Client: The target is biogenesis of lysosome-related organelles complex 1 subunit 7, from Mesorhabditis.

Target sequence: MSQEKSSPIPSPDEVGGGSEMAAGIMAVIQPSVQLLDSQIVSTKRAQAVLAEKIQDMADLLHNLGEEPEYDLDVYTRKIDDSKRRITNAGSTLEKIHDRLSKLQREIARQVHKEKTEMTAPAPAPPKR

Starting minibinder: MVEKEIEELIKALEESLAELEKVRKTFESSGNPFLVPLVDDAISAAKQDLSDLDELQEYLKKRRKK

Predicted complex (target, then binder):
Amino acid sequence: MSQEKSSPIPSPDEVGGGSEMAAGIMAVIQPSVQLLDSQIVSTKRAQAVLAEKIQDMADLLHNLGEEPEYDLDVYTRKIDDSKRRITNAGSTLEKIHDRLSKLQREIARQVHKEKTEMTAPAPAPPKR
Amino acid sequence: MVEKEIEELIKALEESLAELEKVRKTFESSGNPFLVPLVDDAISAAKQDLSDLDELQEYLKKRRKK
Repeated sequence: MSQEKSSPIPSPDEVGGGSEMAAGIMAVIQPSVQLLDSQIVSTKRAQAVLAEKIQDMADLLHNLGEEPEYDLDVYTRKIDDSKRRITNAGSTLEKIHDRLSKLQREIARQVHKEKTEMTAPAPAPPKR
Repeated sequence: MVEKEIEELIKALEESLAELEKVRKTFESSGNPFLVPLVDDAISAAKQDLSDLDELQEYLKKRRKK
């Protein structure tokens, strides 16, 4: 019995429409996304410092390993492995940061779109 | 020189680990399970690096003492 003709338009004061519920959800998650973006940026800075220091260590071990009293082959390989892992972590953080940036733009677009639809009784062309 | 560089590298690893732990906690709180394993891989690597540097530090101390 689908006699209800208002299926595309829900009751405005009860459900508030799908757009208003989506805007409310986006507003709730936006601070968490901003916090995570800030944390990713801070982590990327720490990773950049780490990459610099691991490279310095690799150079230092190479020079020290020229002396015959040191057998540093194991540690040189471990440092090379660490450089590779740091590079991989940085690439992962960059991918995460890119996804977060896209999510933030989508949240902003949805919030702006719904704010414009709610505040404008009729869309008007911009003044000339 | 070597000792200072090892200490600075350890400090950089510890700071990266602390930041990764914060990110992991926020991912868990936000319910985004797909990203947690990627952060865990980086956390595990940082912990392995700290262990490896502890071993290097002890090796170098023994070579200088006797």

Consultant: All structures and binding effects here are computed, and would need experiments to confirm them.

Client: In the binder's second helix, D52 forms a salt bridge with target K78. Does D52E make the binder stick better?

Consultant: No, predicted binding stays roughly where it was, so the starting design remains the parent. The longer glutamate pairs with target R85 instead, probably trading one salt bridge for another.

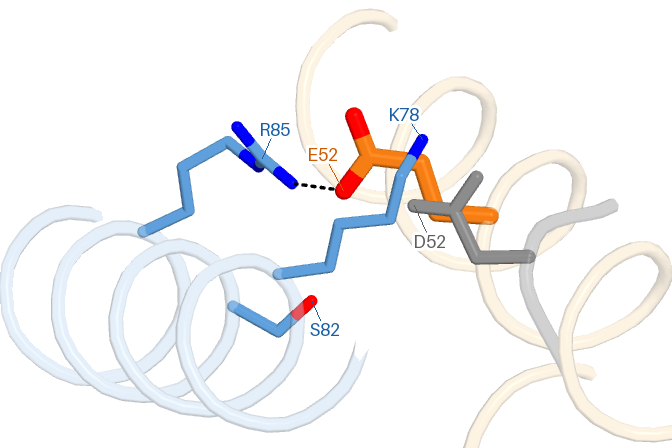
D52E near target K78, S82 and R85, with the old side chain gray, the new one orange and target residues blue. Each close-up shows one of several predicted models, with close polar atoms joined by dashes; a bond that most other predictions lack is treated as absent in the text.

Client: Is D52Y, replacing that same partner of target K78, likely to be harmful?

Consultant: Yes, the prediction is weaker binding. Tyrosine still lies against K78 but cannot form a salt bridge, which suggests that the charge matters.

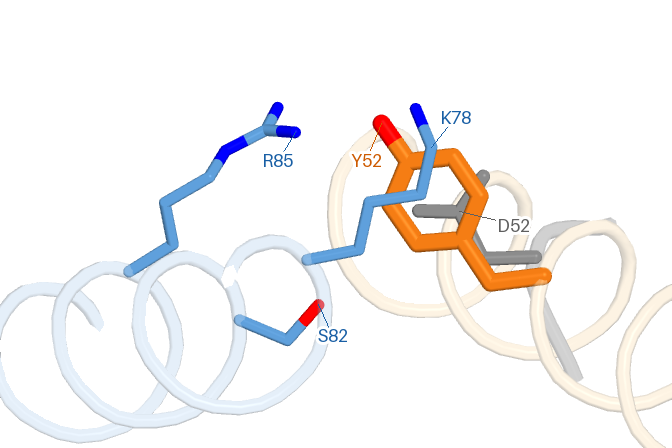
D52Y with target K78, S82 and R85.

Client: Further along that helix, L56 touches target L61 and Y75, while Y59 touches target L72 and Y75 and hydrogen-bonds to the backbone of target D71. Would ordering L56Y with Y59D give me a better binder?

Consultant: No, a far worse one is predicted. The candidate cannot be placed reliably on the target, so its contacts are unknown. Crowding at 56 or loss of the ring at 59 could be responsible.

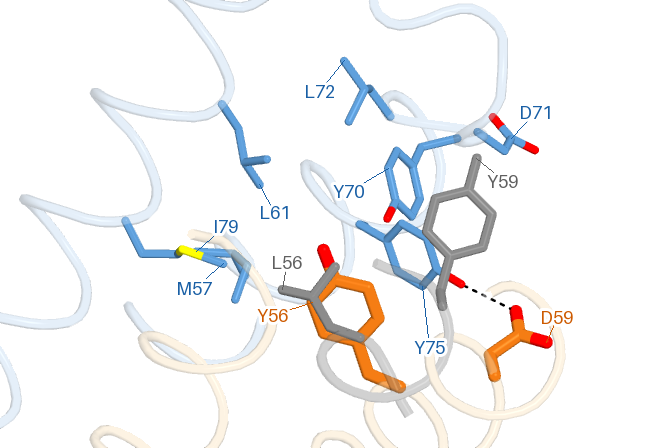
L56Y and Y59D with target M57, L61, Y70, D71, L72, Y75 and I79.

Client: Which direction does affinity move with Y59I alone, replacing the ring beside target D71, L72 and Y75?

Consultant: Downward, in the prediction. Isoleucine keeps Y75 but loses L72 and the backbone hydrogen bond, and binder L56 loses target L61. Binder E55 gains a hydrogen bond to Y75, apparently too little to compensate. Hydrophobicity alone seems insufficient at 59.

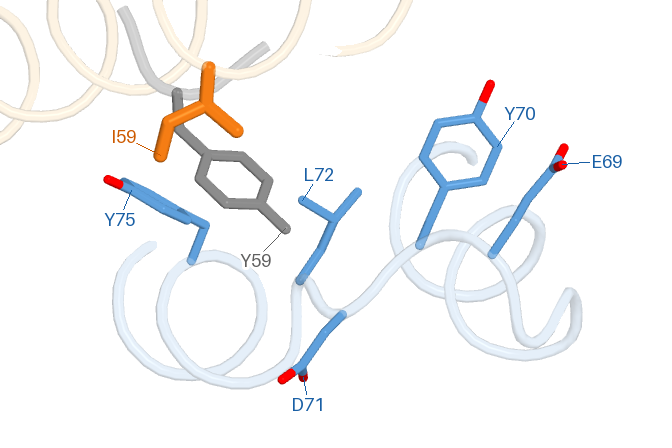
Y59I with target E69, Y70, D71, L72 and Y75.

Client: K22, in the binder's first helix, only grazes target Q39. Should K22E be avoided?

Consultant: Yes, predicted binding drops. Glutamate grazes Q39 just as lightly, so the contacts do not explain the loss.

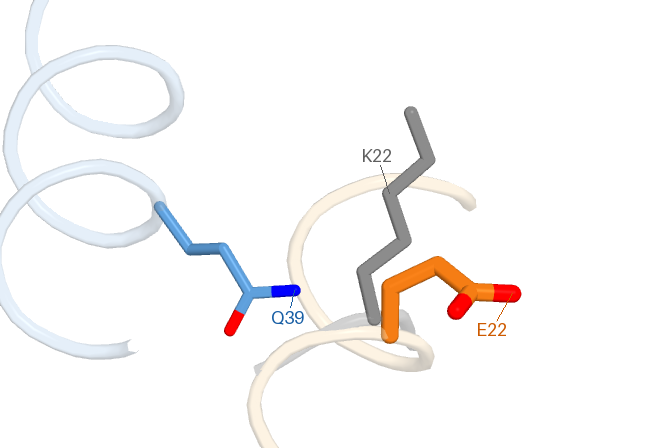
K22E with target Q39.

Client: Q48, in the second helix, just brushes target R85. Does Q48K strengthen binding?

Consultant: No, computed binding is about the same. Lysine makes fuller contact with R85, but bringing two positive charges together may cancel any benefit.

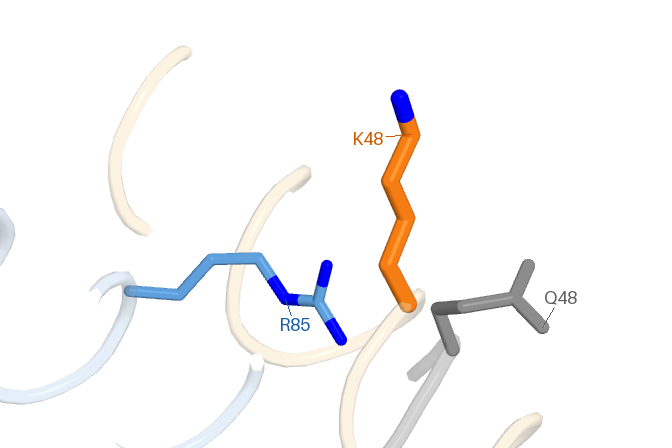
Q48K with target R85.

Client: Back at the lysine that skims target Q39, is K22Y likely to hurt?

Consultant: Yes, it is predicted to be harmful, even though tyrosine rests more fully against Q39. Both replacements remove a positive charge, so that charge may help in a way the contacts do not show.

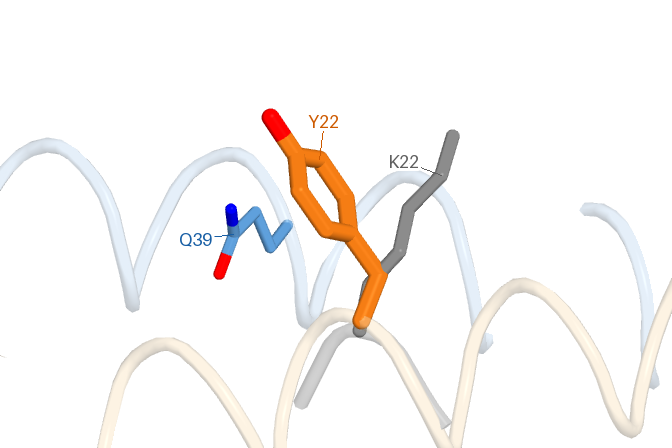
K22Y with target Q39.

Client: E19, in the first helix, hydrogen-bonds to target S42 and touches T43, and Y59 sits against target D71, L72 and Y75. Would E19D with Y59R be a better binder to order?

Consultant: No, it is predicted to be worse, and its position on the target is uncertain. The shorter aspartate might fall short of S42, or arginine might fit poorly where the ring sits; this candidate cannot separate the two.

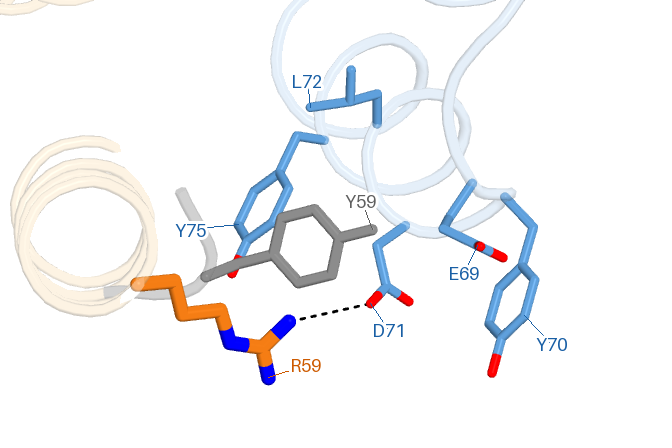
Y59R, one of the two mutations, with target E69, Y70, D71, L72 and Y75.

Client: A45, in the second helix, lies against target R85. Which way does affinity go with A45D?

Consultant: Upward, by prediction, and this candidate becomes the parent. Aspartate keeps the contact with R85. No salt bridge appears between them, but a negative charge near the arginine plausibly adds attraction.

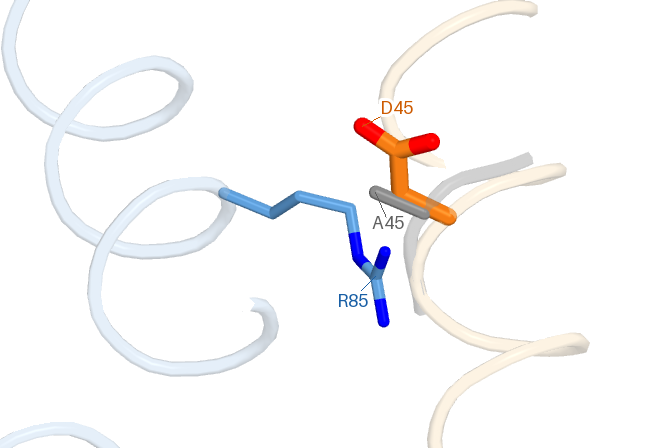
A45D with target R85.

Client: Binder D49 hydrogen-bonds to target S82 and forms a salt bridge with R85, while Y59 holds target D71, L72 and Y75. Should I avoid D49Y with Y59E?

Consultant: Yes, predicted binding drops sharply, and no dependable bound arrangement emerges. The pair removes both an acid that partners R85 and the ring at 59, and either loss could contribute.

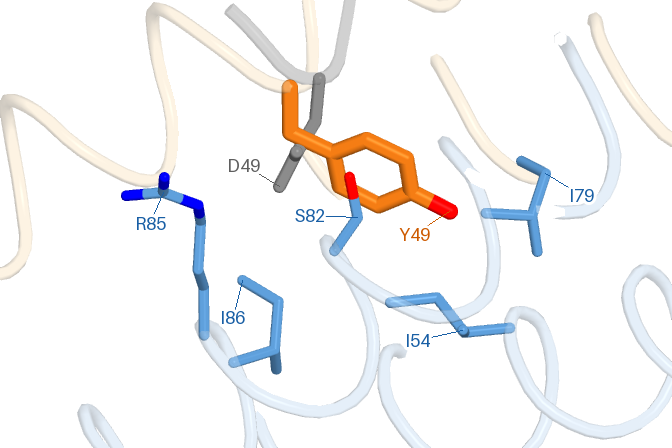
D49Y, one of the two mutations, with target I54, I79, S82, R85 and I86.

Client: A42, in the second helix, hardly reaches target A89. Does A42I make the binder hold on more tightly?

Consultant: Yes, it improves predicted binding and joins A45D in the parent. Isoleucine reaches target A89, T92 and L93, although binder L38 loses its contact with T92. The larger hydrophobic side chain probably fills space that alanine leaves empty.

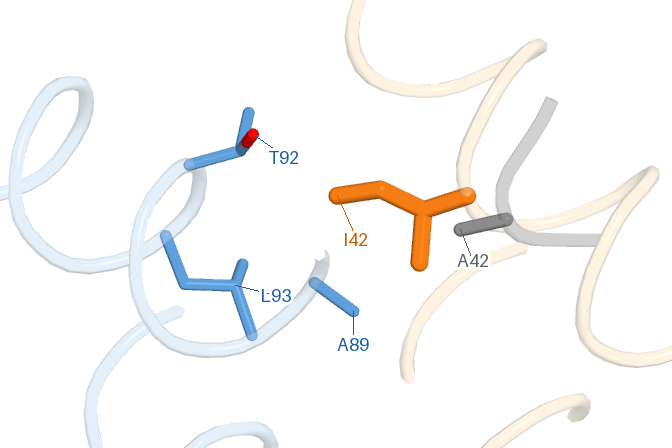
A42I with target A89, T92 and L93.

Client: L9, in the first helix, nestles against target K53, I54 and M57, and binder D45 touches target R85. Is L9Y with D45N likely to do harm?

Consultant: Yes, the pair is expected to weaken binding. Tyrosine keeps leucine's contacts and adds target L50, and asparagine still touches R85. Losing the charge at 45 would fit the earlier gain from aspartate, but the bulky ring could also be at fault.

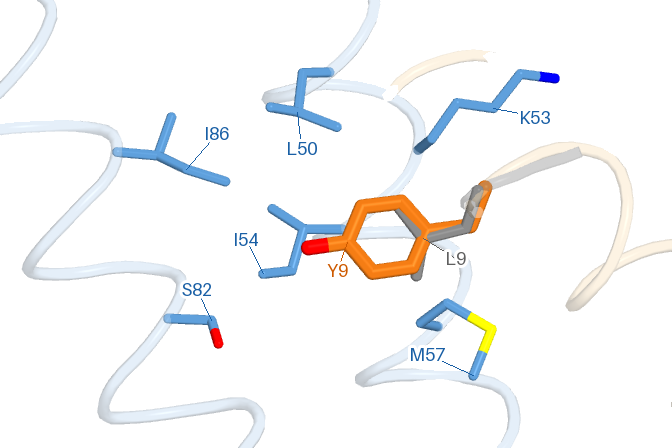
L9Y, one of the two mutations, with target L50, K53, I54, M57, S82 and I86.

Client: E8, in the first helix, has a salt bridge with target K53. Would ordering E8N get me a better binder?

Consultant: No, an equivalent one is predicted, so the parent stays. Asparagine only brushes K53, and binder A12 loses its contact with target L50. This salt bridge apparently contributes little.

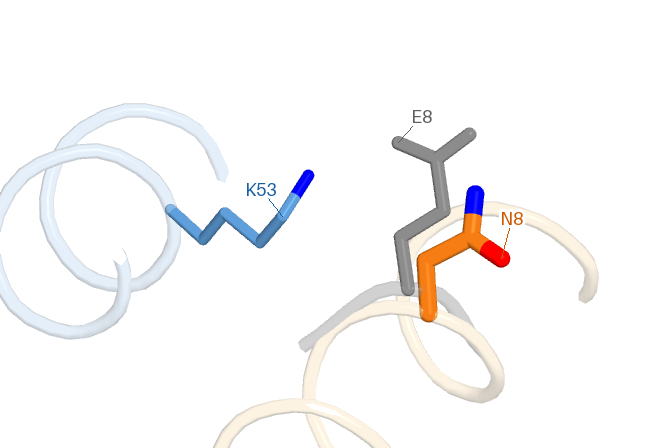
E8N with target K53.

Client: In the current parent, D52 forms salt bridges with both target K78 and R85. Where does affinity go with D52N?

Consultant: Predicted affinity goes down. Asparagine is nearly the same size and still touches K78, but both salt bridges vanish. With glutamate tolerated and tyrosine also unfavorable, negative charge looks like the requirement here.

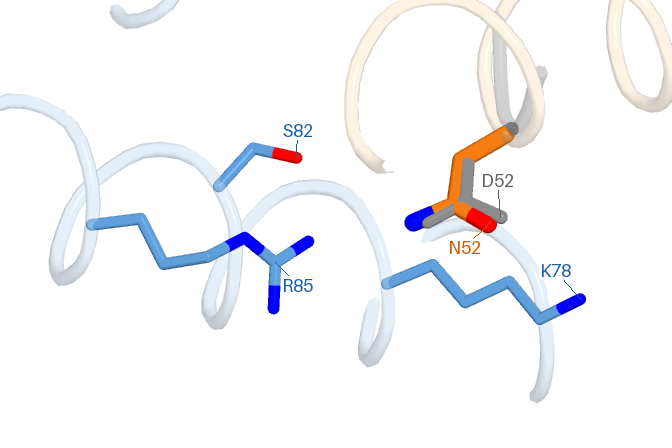
D52N with target K78, S82 and R85.

Client: L13, in the first helix, rests against target L50. Should L13F be avoided?

Consultant: Not necessarily; it is predicted to be neutral. Phenylalanine touches L50 and finds no new partner, so either hydrophobic side chain seems to serve. The parent keeps leucine.

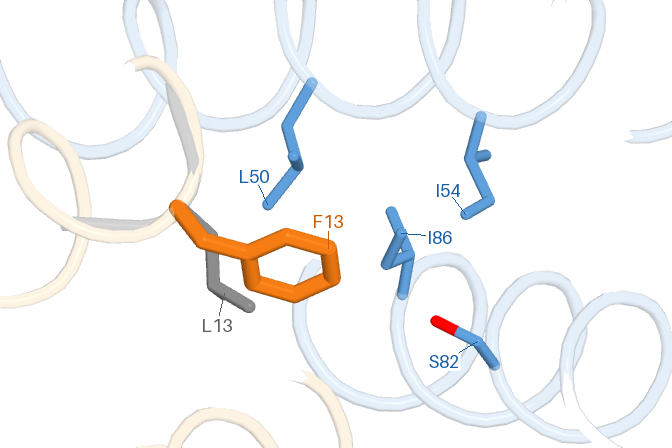
L13F with target L50, I54, S82 and I86.

Client: Does L56A, at the leucine touching target L61 and Y75, improve binding?

Consultant: No, it makes predicted binding far worse. Alanine retains Y75 but no longer reaches L61, probably leaving a gap in an important hydrophobic patch.

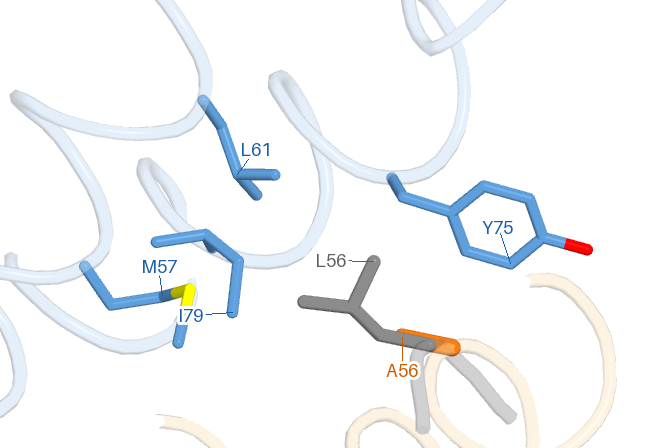
L56A with target M57, L61, Y75 and I79.

Client: Is Y59R by itself likely to be harmful, in place of the tyrosine that meets target D71, L72 and Y75?

Consultant: Yes, the predicted loss is large. Arginine keeps only Y75. Binder L56 also loses target L61, and binder R63 loses its hydrogen bond to the backbone of target E69. As the isoleucine result also suggests, tyrosine seems to hold its neighbors in place as well as making its own contacts.

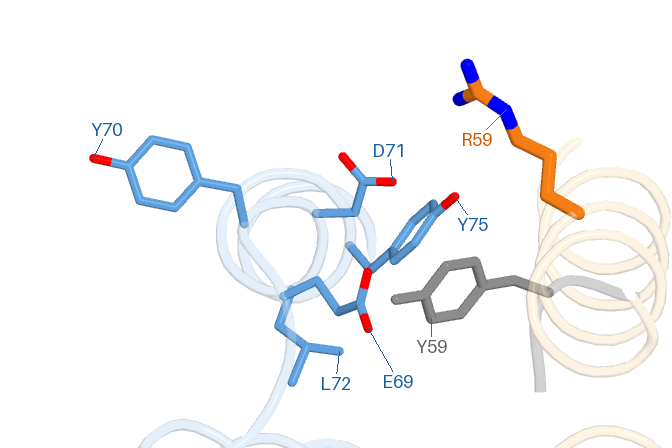
Y59R with target E69, Y70, D71, L72 and Y75.

Client: M1, at the binder's tip, grazes target L60, and binder L35, in the second helix, now only skims target R99. Would ordering M1N with L35D give me a better binder?

Consultant: Yes, a better one is predicted, and both mutations are carried forward. N1 has no lasting contact with the target. D35 touches target I96 and forms a salt bridge with R99, and binder L38 regains target T92. The new charge pair is a plausible explanation, but neither mutation is assessed alone.

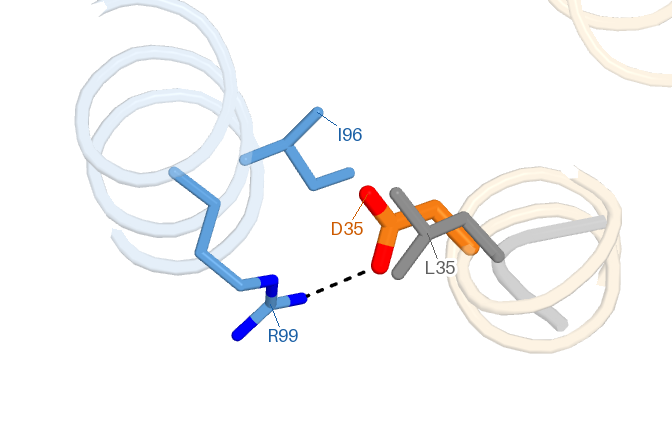
L35D, one of the two mutations, with target I96 and R99.

Client: Which design comes out best overall?

Consultant: That last candidate, carrying M1N, L35D, A42I and A45D. It is predicted to bind far better than the starting design, with a confidently modelled interface.

Final sequence: NVEKEIEELIKALEESLAELEKVRKTFESSGNPFDVPLVDDIISDAKQDLSDLDELQEYLKKRRKK

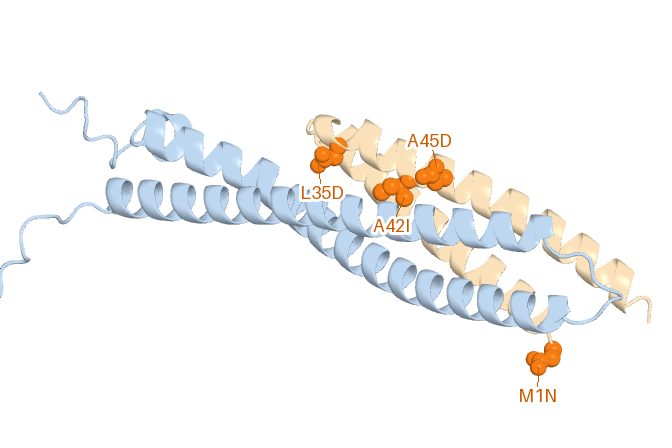
The whole final complex, with the target pale blue, the binder pale orange and side chains that differ from the start as orange spheres.

Client: What does this target want from a binder?

Consultant: The predictions favor a second helix that combines hydrophobic anchors with acidic side chains. They favor leucine at binder position 56, which in the final design meets target M57, L61, Y75 and I79, and tyrosine at 59, whose ring and hydrogen bond engage target D71, L72 and Y75. Isoleucine at 42 suits the patch formed by target A89, T92 and L93.

The acids face the target's basic residues: aspartate or glutamate at 52 near K78 and R85, and aspartate at 45 near R85. Aspartates at 49, paired with R85, and at 35, paired with R99, also look useful, though neither is examined in isolation.

The binder's first helix supplies hydrophobic contacts from I6, L9, L13, L20, V23 and F27, and hydrogen bonds from E19 and T26, mostly without individual evidence of their importance. Positions 8, 13 and 48 tolerate the one replacement tried at each.

The predictions argue against shrinking L56, replacing Y59, removing the charge at 52, or exchanging K22 for glutamate or tyrosine.